# Antibody edits against a bacterial SCP orthologue domain-containing protein

Target, from Actinomycetaceae: MPGTIESHQAMPLLARAAAGETLEADQARTAARFALRELAQRHPGRSVEVRVPFAGAVQILPGPSHRRGTPPNVVEMAIGVFVDLCVGRSTWDEAVAAGEVSASGVRASLSGLVPLYGDAILARWR

Starting antibody Fv, numbered sequentially along each chain: VH: EVQLQQSGAEIVRSGASVKLSCAASGFTYKVELMHWVKQRPEQGLEWIGWIYTSIGIVAYAPKFQGKATMTADTSSNTAYLQLSRLTSEDTAVYFCNGRYSKSRDEYFDYWGQGTTLTVSS VL: DVLMTQTPLSLPVSLGDQASISCRSSQSALELRGYSLLEWYLQKPGQSPKLLIYKASKRSSGVPDRFSGSGSGTDFTLKISRVEAEDLGVYYCFQPGIYTDTFGGGTKLEIK

Here is the predicted structure of the unmutated complex.
């Protein structure tokens, strides 16, 4: 199957997570790192920081960049929460209501930005 | 309003190459797959391939391996189809078809208007 | 390559008739979350194709409820309960695959 080495590693993991499987920690980290890069590629900018501890952090969305001395717009969540949002197992509103995300700043939201992967593409990597 | 606008009709000599374009407008881009589809005169739809536009992963139908090259430029929201070593068999209308996710179970599906390619001997 | 066979190739009808179009594949459709990934498109004369049905049975936005899709595995059916003039054209099934995606050969729905 054509694609990058990273996509061949990560997409099967994302498909398994979409189906409801709990990934092992290193697998979940691999999937989350790939999805973080995808998020930044789809929504380039430096106005919001998305942090997923142990997987990484990216800057997204157009608009004012964080300036020294102003509060940043930051979204933070655990790997499992982020992966679930990316593959559509949960919605942004559900994750917020469940207290699973930390959002600081008026623009700190992934609403409308997740999921990243629909079932059509995920099914190809089963 | 979301639209896929394809480049204009082309008349090209046998043996040459051509690059067709499909520009997406009217949305902040979340398209997962861009498909390219060929339709020869009075014939059915033929799948050329898809490109996962954000990271450039591609898949081609075997018939189009070595014939077609798909690329995308996310900064301009434009997908491209290059066809090489053109023959009369390449005379057709070429469609782009883009999809983007609204939710886990739902996506929007848009088609360009088609580009007519005529290969002259 | 996946072989997709649509039947019939031509389907003459009177307005108001029920129409049924079959799509058979040499490989089982991909599945995720209990849905088979198979699509139906209508191409009216001089137009680009338009999505009617996705995931075998779900109607796309704006598609009338007289269109219904069913099936799983290798066999799928599109039904039109009461054909209207705007339904005329060529119908294609489309199956995503791991390596290749495939259109069926088409079924022309036309007035007797």
């Amino acid at each position: 199957m054509p694609g990058t080495i990273e996509s061949h590693q990560a997409m099967p993991l994302l498909a398994r997570a979409a189906a409801g499987e709990t990934l092992e920690a290193d697998q979940a980290r691999t999937a989350a790192r790939f999805a973080l890069r995808e998020l930044a590629q789809r929504h380039p900018g430096r106005s919001v920081e998305v942090r997923v501890p142990f997987a990484g952090a990216v800057q997204i969305l157009p608009g004012p960049s964080h300036r020294r001395g102003t509060p940043p717009n930051v979204v933070e969540m655990a790997i499992g929460v982020f992966v679930d949002l990316c593959v559509g197992r949960s919605t942004w509103d559900e994750a917020v209501a469940a207290g699973e995300v930390s959002a600081s700043g008026v623009r700190a939201s992934l609403s409308g930005l997740v999921p990243l992967y629909g079932d059509a593409i995920l099914a190809r990597w089963r | 309003e979301v639209q896929l606008q394809q480049s204009g009709a082309e008349i090209v000599r046998s043996g040459a190459s051509v690059k067709l374009s499909c520009a997406a407008s009217g949305f902040t881009y979340k398209v997962e797959l861009m498909h390219w589809v060929k339709q020869r005169p009075e014939q059915g739809l033929e799948w050329i391939g898809w490109i996962y536009t954000s990271i450039g992963i591609v898949a081609y139908a075997p018939k189009f391996q070595g014939k077609a090259t798909m690329t995308a430029d996310t900064s301009s929201n434009t997908a491209y189809l290059q066809l090489s070593r053109l023959t009369s068999e390449d005379t057709a209308v070429y469609f782009c078809n883009g999809r983007y996710s609204k939710s886990r179970d739902e996506y929007f599906d848009y088609w360009g208007q088609g580009t007519t390619l005529t290969v002259s001997s | 390559d996946v072989l997709m066979t649509q039947t019939p190739l031509s389907l003459p009808v009177s307005l108001g008739d029920q129409a049924s179009i079959s799509c058979r594949s040499s490989q089982s459709a991909l599945e995720l979350r209990g849905y088979s990934l198979l699509e139906w498109y209508l191409q009216k004369p001089g137009q680009s194709p338009k999505l009617l049905i996705y995931k075998a049975s779900k109607r796309s936005s704006g598609v009338p409820d007289r269109f219904s899709g069913s099936g799983s595995g290798t066999d799928f059916t599109l039904k039109i309960s009461r054909v209207e003039a705007e339904d005329l054209g060529v119908y294609y099934c489309f199956q995503p695959g791991i390596y290749t995606d495939t259109f069926g050969g088409g079924t022309k729905l036309e007035i007797k």

All structures and binding effects here are computational predictions, not experimental measurements.

## CDR-H1, CDR-L1 and the CDR3 loops

Trial 1. What does heavy-chain K30->I / light-chain I98->K do to the starting design?

Prediction: The modelled interaction gets stronger, making this the reference. Heavy-chain K30 lay against target H43 and hydrogen-bonded to the G112 backbone; isoleucine instead rests on R42, perhaps suiting that basic patch better by being uncharged. Light-chain 98 only grazes the target either way. Neither edit is isolated.

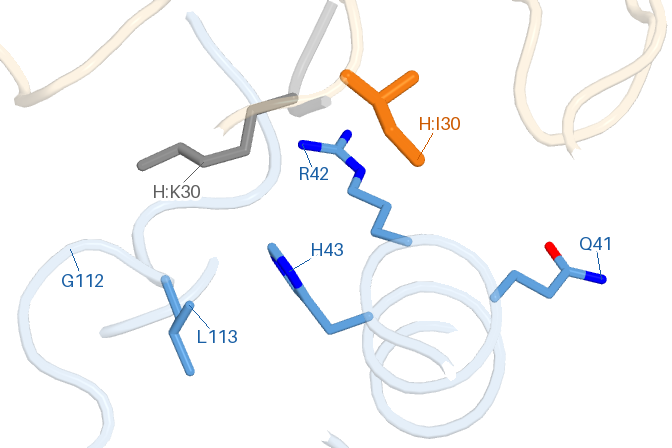
Heavy-chain K30->I near target R42, H43 and G112, with the old side chain gray, the new one orange and target residues blue. Here and below, any dashes link polar atoms that lie close in one sampled model; the text counts only contacts that most of the models share.

Trial 2. How does heavy-chain R104->N / light-chain L32->A fare?

Prediction: The modelled interaction gets far weaker. The arginine hydrogen-bonded to the backbone of target G88 and R89, and the leucine packed against D119 and R126. Shorter side chains may reach neither site, but the variant has no reliable pose to inspect.

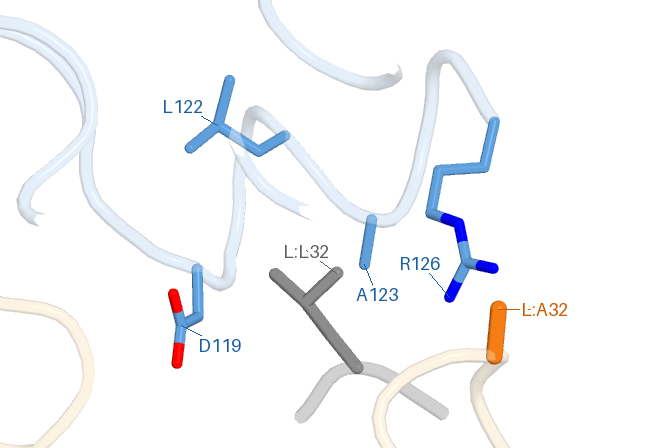
Light-chain L32->A, overlaid on the reference pose, beside target D119, L122, A123 and R126.

Trial 3. What follows from heavy-chain S103->E / light-chain D101->G?

Prediction: The pair is predicted to be harmful. Neither new residue holds a steady contact. The serine only brushed target P115, so losing the aspartate's salt bridge to target R124 is the likelier cost.

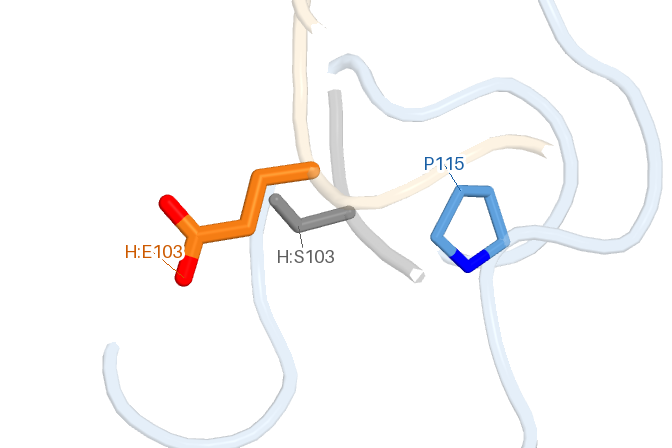
Heavy-chain S103->E near target P115.

Trial 4. What about heavy-chain Y107->N / light-chain D101->E?

Prediction: Modelled binding weakens. Glutamate keeps the bridge to target R124, but light-chain L30 stops packing on that arginine, and heavy-chain 107 loses its faint contact with target D119 and A120. The longer acid or the missing ring could be responsible.

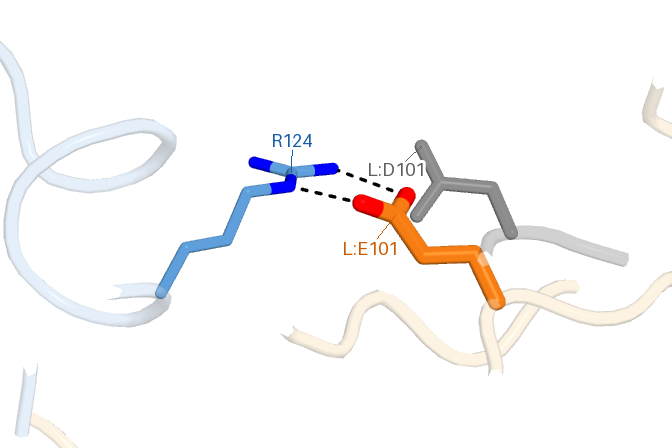
Light-chain D101->E beside target R124.

## CDR-H2, CDR-L1 and their neighbours

Trial 5. How does heavy-chain Y52->L / light-chain L32->I compare with the reference?

Prediction: The pair is predicted to be harmless, with no gain. Heavy-chain 52 keeps target I121 but gives up Y117 and its hydrogen bonds to E38 and R42. Light-chain 32 keeps target D119 and trades R126 for L122 and A123. Added nonpolar packing may offset the lost bonds.

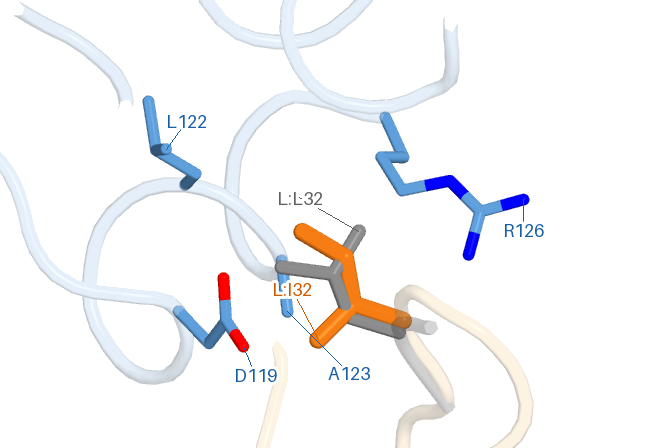
Light-chain L32->I beside target D119, L122, A123 and R126.

Trial 6. What happens with heavy-chain Y29->Q / light-chain E31->Y?

Prediction: The modelled interaction gets weaker. Heavy-chain 29 loosens against target G112. Light-chain 31 swaps its backbone hydrogen bond to target R126 for packing on D119, A123 and R126. The pose shifts, bringing heavy-chain R104 near target R89 and heavy-chain D105 near target D119, where like charges may repel.

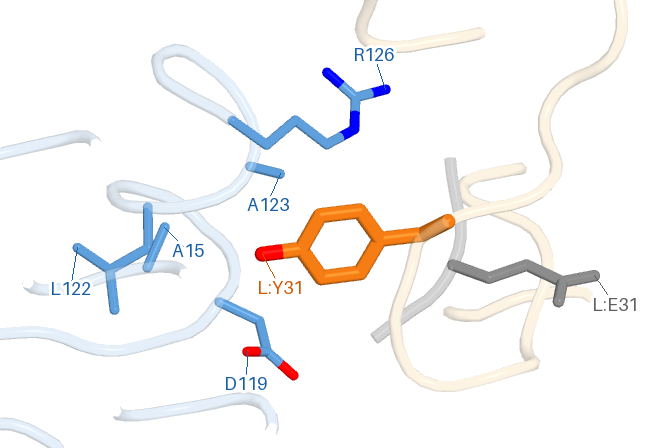
Light-chain E31->Y near target D119, A123 and R126.

Trial 7. What does heavy-chain I55->L / light-chain L32->F do?

Prediction: The pair is predicted to be helpful and joins the reference. Heavy-chain 55 packs on target F34 as before. Phenylalanine keeps target D119 and R126 and adds A15, A18, L122 and A123. A broad nonpolar ring spanning these helical residues plausibly explains the gain, though it is not tested alone.

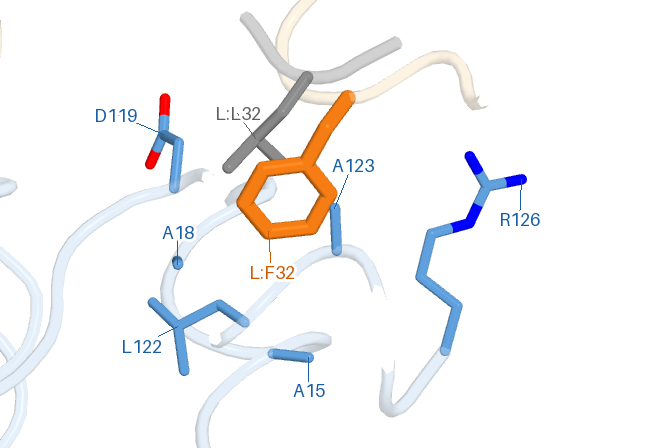
Light-chain L32->F among target A15, A18, D119, L122, A123 and R126.

Trial 8. How does heavy-chain S54->V / light-chain L30->S fare?

Prediction: A weaker modelled interaction results. Valine lacks the hydroxyl that bonded to target E38. The new light-chain serine hydrogen-bonds to target R126, where leucine merely skimmed A123, but neighbouring light-chain F32 loses target A15 and A18. Either loss could matter.

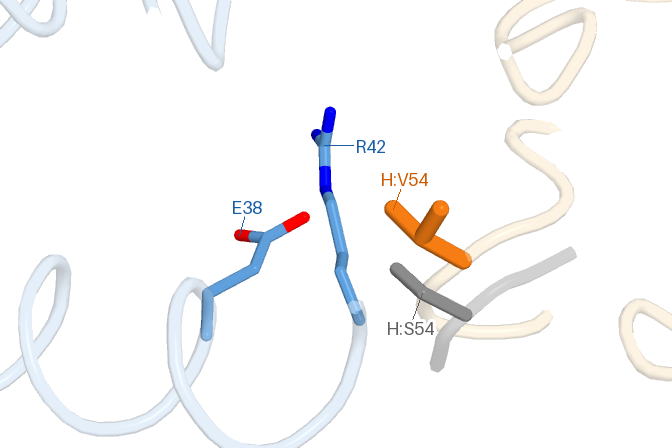
Heavy-chain S54->V near target E38 and R42.

## Around the target's two ends

Trial 9. What follows from light-chain E31->Y / light-chain Y99->H?

Prediction: Modelled binding gets weaker. Y31 hydrogen-bonds to target D119 and packs around it, but again the backbone bond to R126 goes and the pose shifts. Light-chain 99 leaves target M1, and heavy-chain I57 leaves target P2 and G3. The recurring shift suggests that tyrosine at 31 displaces the antibody.

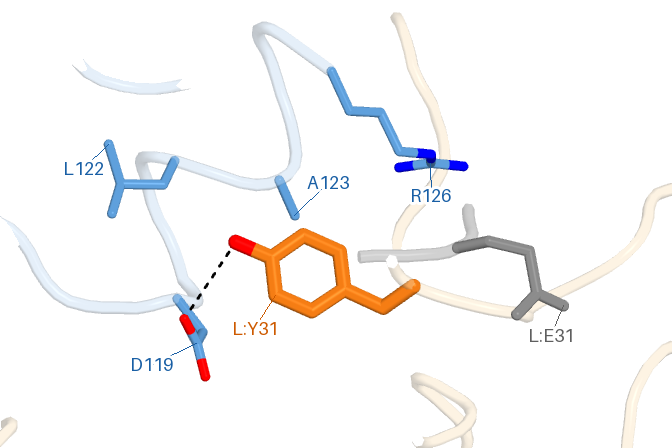
Light-chain E31->Y beside target D119, L122, A123 and R126.

Trial 10. What about heavy-chain S101->A / light-chain Y99->H?

Prediction: The modelled interaction is about unchanged. Alanine drops the serine's hydrogen bond to the target G118 backbone, and histidine only grazes target M1. Both contacts seem dispensable, which points further to light-chain E31->Y in trial 9.

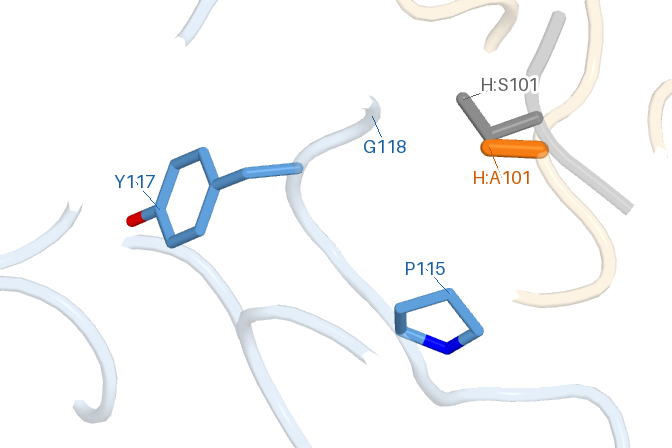
Heavy-chain S101->A near target P115, Y117 and G118.

Trial 11. What does heavy-chain I57->M / light-chain F32->Y do?

Prediction: This combination is predicted to be harmful. Methionine keeps target G3 and exchanges P2 for W125. Tyrosine hydrogen-bonds to the target A15 backbone but loses the ring's packing on A15 and A18, so a hydroxyl may fit poorly against these alanines.

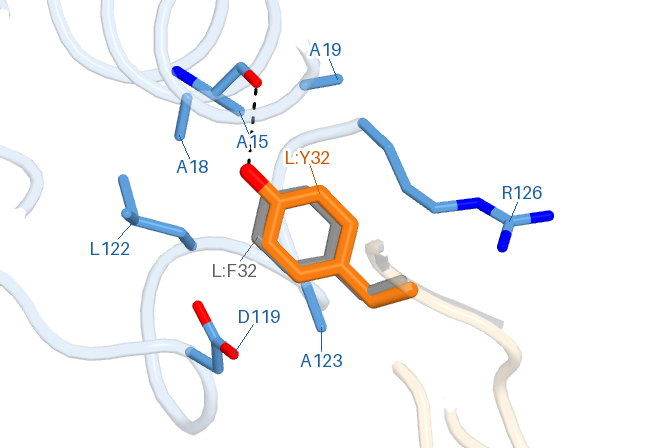
Light-chain F32->Y near target A15, A18, D119, L122, A123 and R126.

Trial 12. How does heavy-chain Y107->R / light-chain E31->L compare?

Prediction: The modelled interaction weakens. In this reference, the tyrosine hydrogen-bonds to the backbone of target D119 and A120; arginine hardly meets D119 despite its opposite charge. Leucine preserves the backbone bond to target R126, though light-chain F32 loses target A15. The tyrosine's lost bonds are a plausible cause.

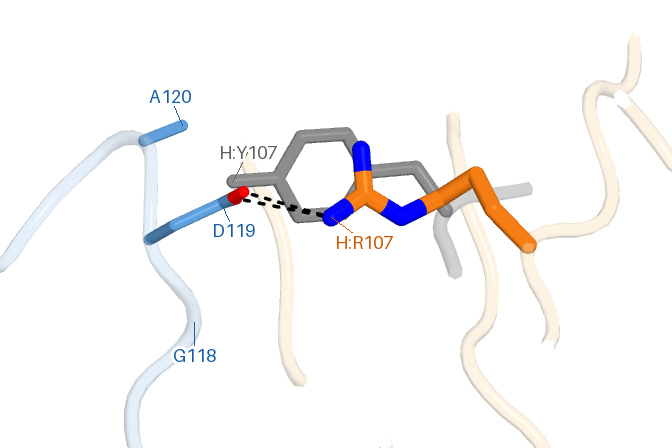
Heavy-chain Y107->R near target G118, D119 and A120.

Trial 13. What happens with heavy-chain S101->E / light-chain Y99->G?

Prediction: Modelled binding stays about level. Glutamate packs on target G118 and moves the backbone hydrogen bond to D119, close to that residue's own negative charge. Glycine abandons target M1, and heavy-chain I57 loses target P2 and G3. The contacts do not explain why this costs so little.

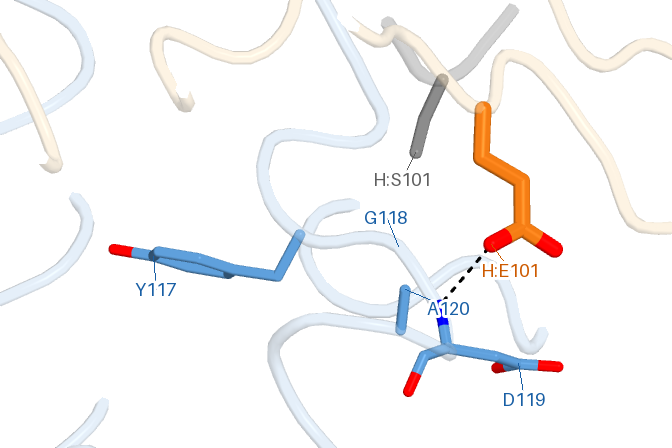
Heavy-chain S101->E beside target G118, D119 and A120.

Trial 14. What does heavy-chain I57->M / light-chain P96->L do?

Prediction: The modelled interaction gets stronger, and both edits are kept. Flexible methionine retains target P2 and G3 and adds M1 and W125. Leucine packs on target A120, where proline only brushed R124. Added nonpolar contact seems to outweigh the lost bond from heavy-chain Y52 to target E38. Methionine also appeared in trial 11, suggesting that light-chain F32->Y caused that decline, though neither trial isolates it.

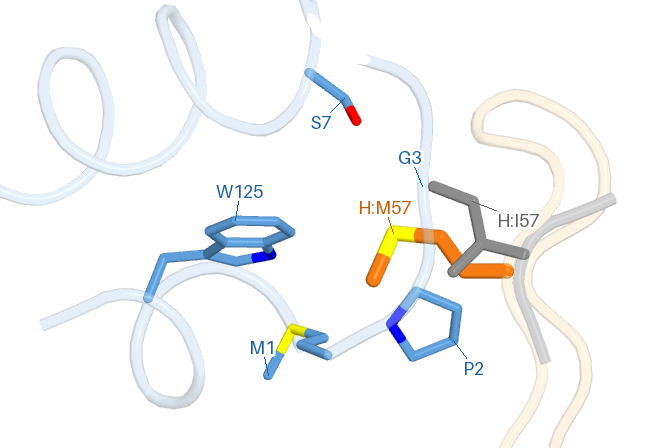
Heavy-chain I57->M near target M1, P2, G3 and W125.

## What this target wants

The best design carries heavy-chain K30->I / I55->L / I57->M and light-chain L32->F / P96->L / I98->K. Its modelled interaction is far stronger than at the start, with moderate confidence in the interface.

Final sequence: VH: EVQLQQSGAEIVRSGASVKLSCAASGFTYIVELMHWVKQRPEQGLEWIGWIYTSLGMVAYAPKFQGKATMTADTSSNTAYLQLSRLTSEDTAVYFCNGRYSKSRDEYFDYWGQGTTLTVSS VL: DVLMTQTPLSLPVSLGDQASISCRSSQSALEFRGYSLLEWYLQKPGQSPKLLIYKASKRSSGVPDRFSGSGSGTDFTLKISRVEAEDLGVYYCFQLGKYTDTFGGGTKLEIK

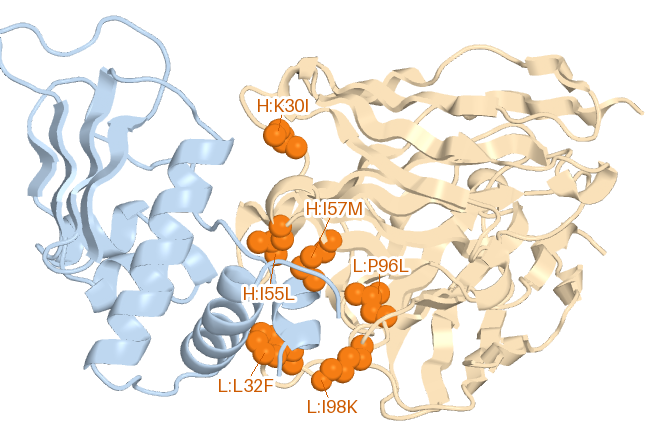
The final complex, with the target pale blue, the antibody pale orange and side chains changed from the start as orange spheres.

Since edits came in pairs, single-position preferences are inferences. The predictions favor nonpolar packing: phenylalanine at light-chain 32 between target A15, A18, L122 and A123; leucine at light-chain 96 against target A120; leucine at heavy-chain 55 on target M11 and F34; and methionine at heavy-chain 57 between the target's N-terminus and W125.

They also favor keeping the polar contacts: light-chain D101 with target R124, heavy-chain S54 with target E38, and heavy-chain R104 with the target R89 backbone. Light-chain R33 and K55 form salt bridges with target D119, though neither was varied. Heavy-chain 101 and light-chain 99 appear tolerant.

The predictions argue against alanine or tyrosine at light-chain 32, against replacing heavy-chain Y107, and against a bulky ring at light-chain 31, where new contacts came with a displaced pose.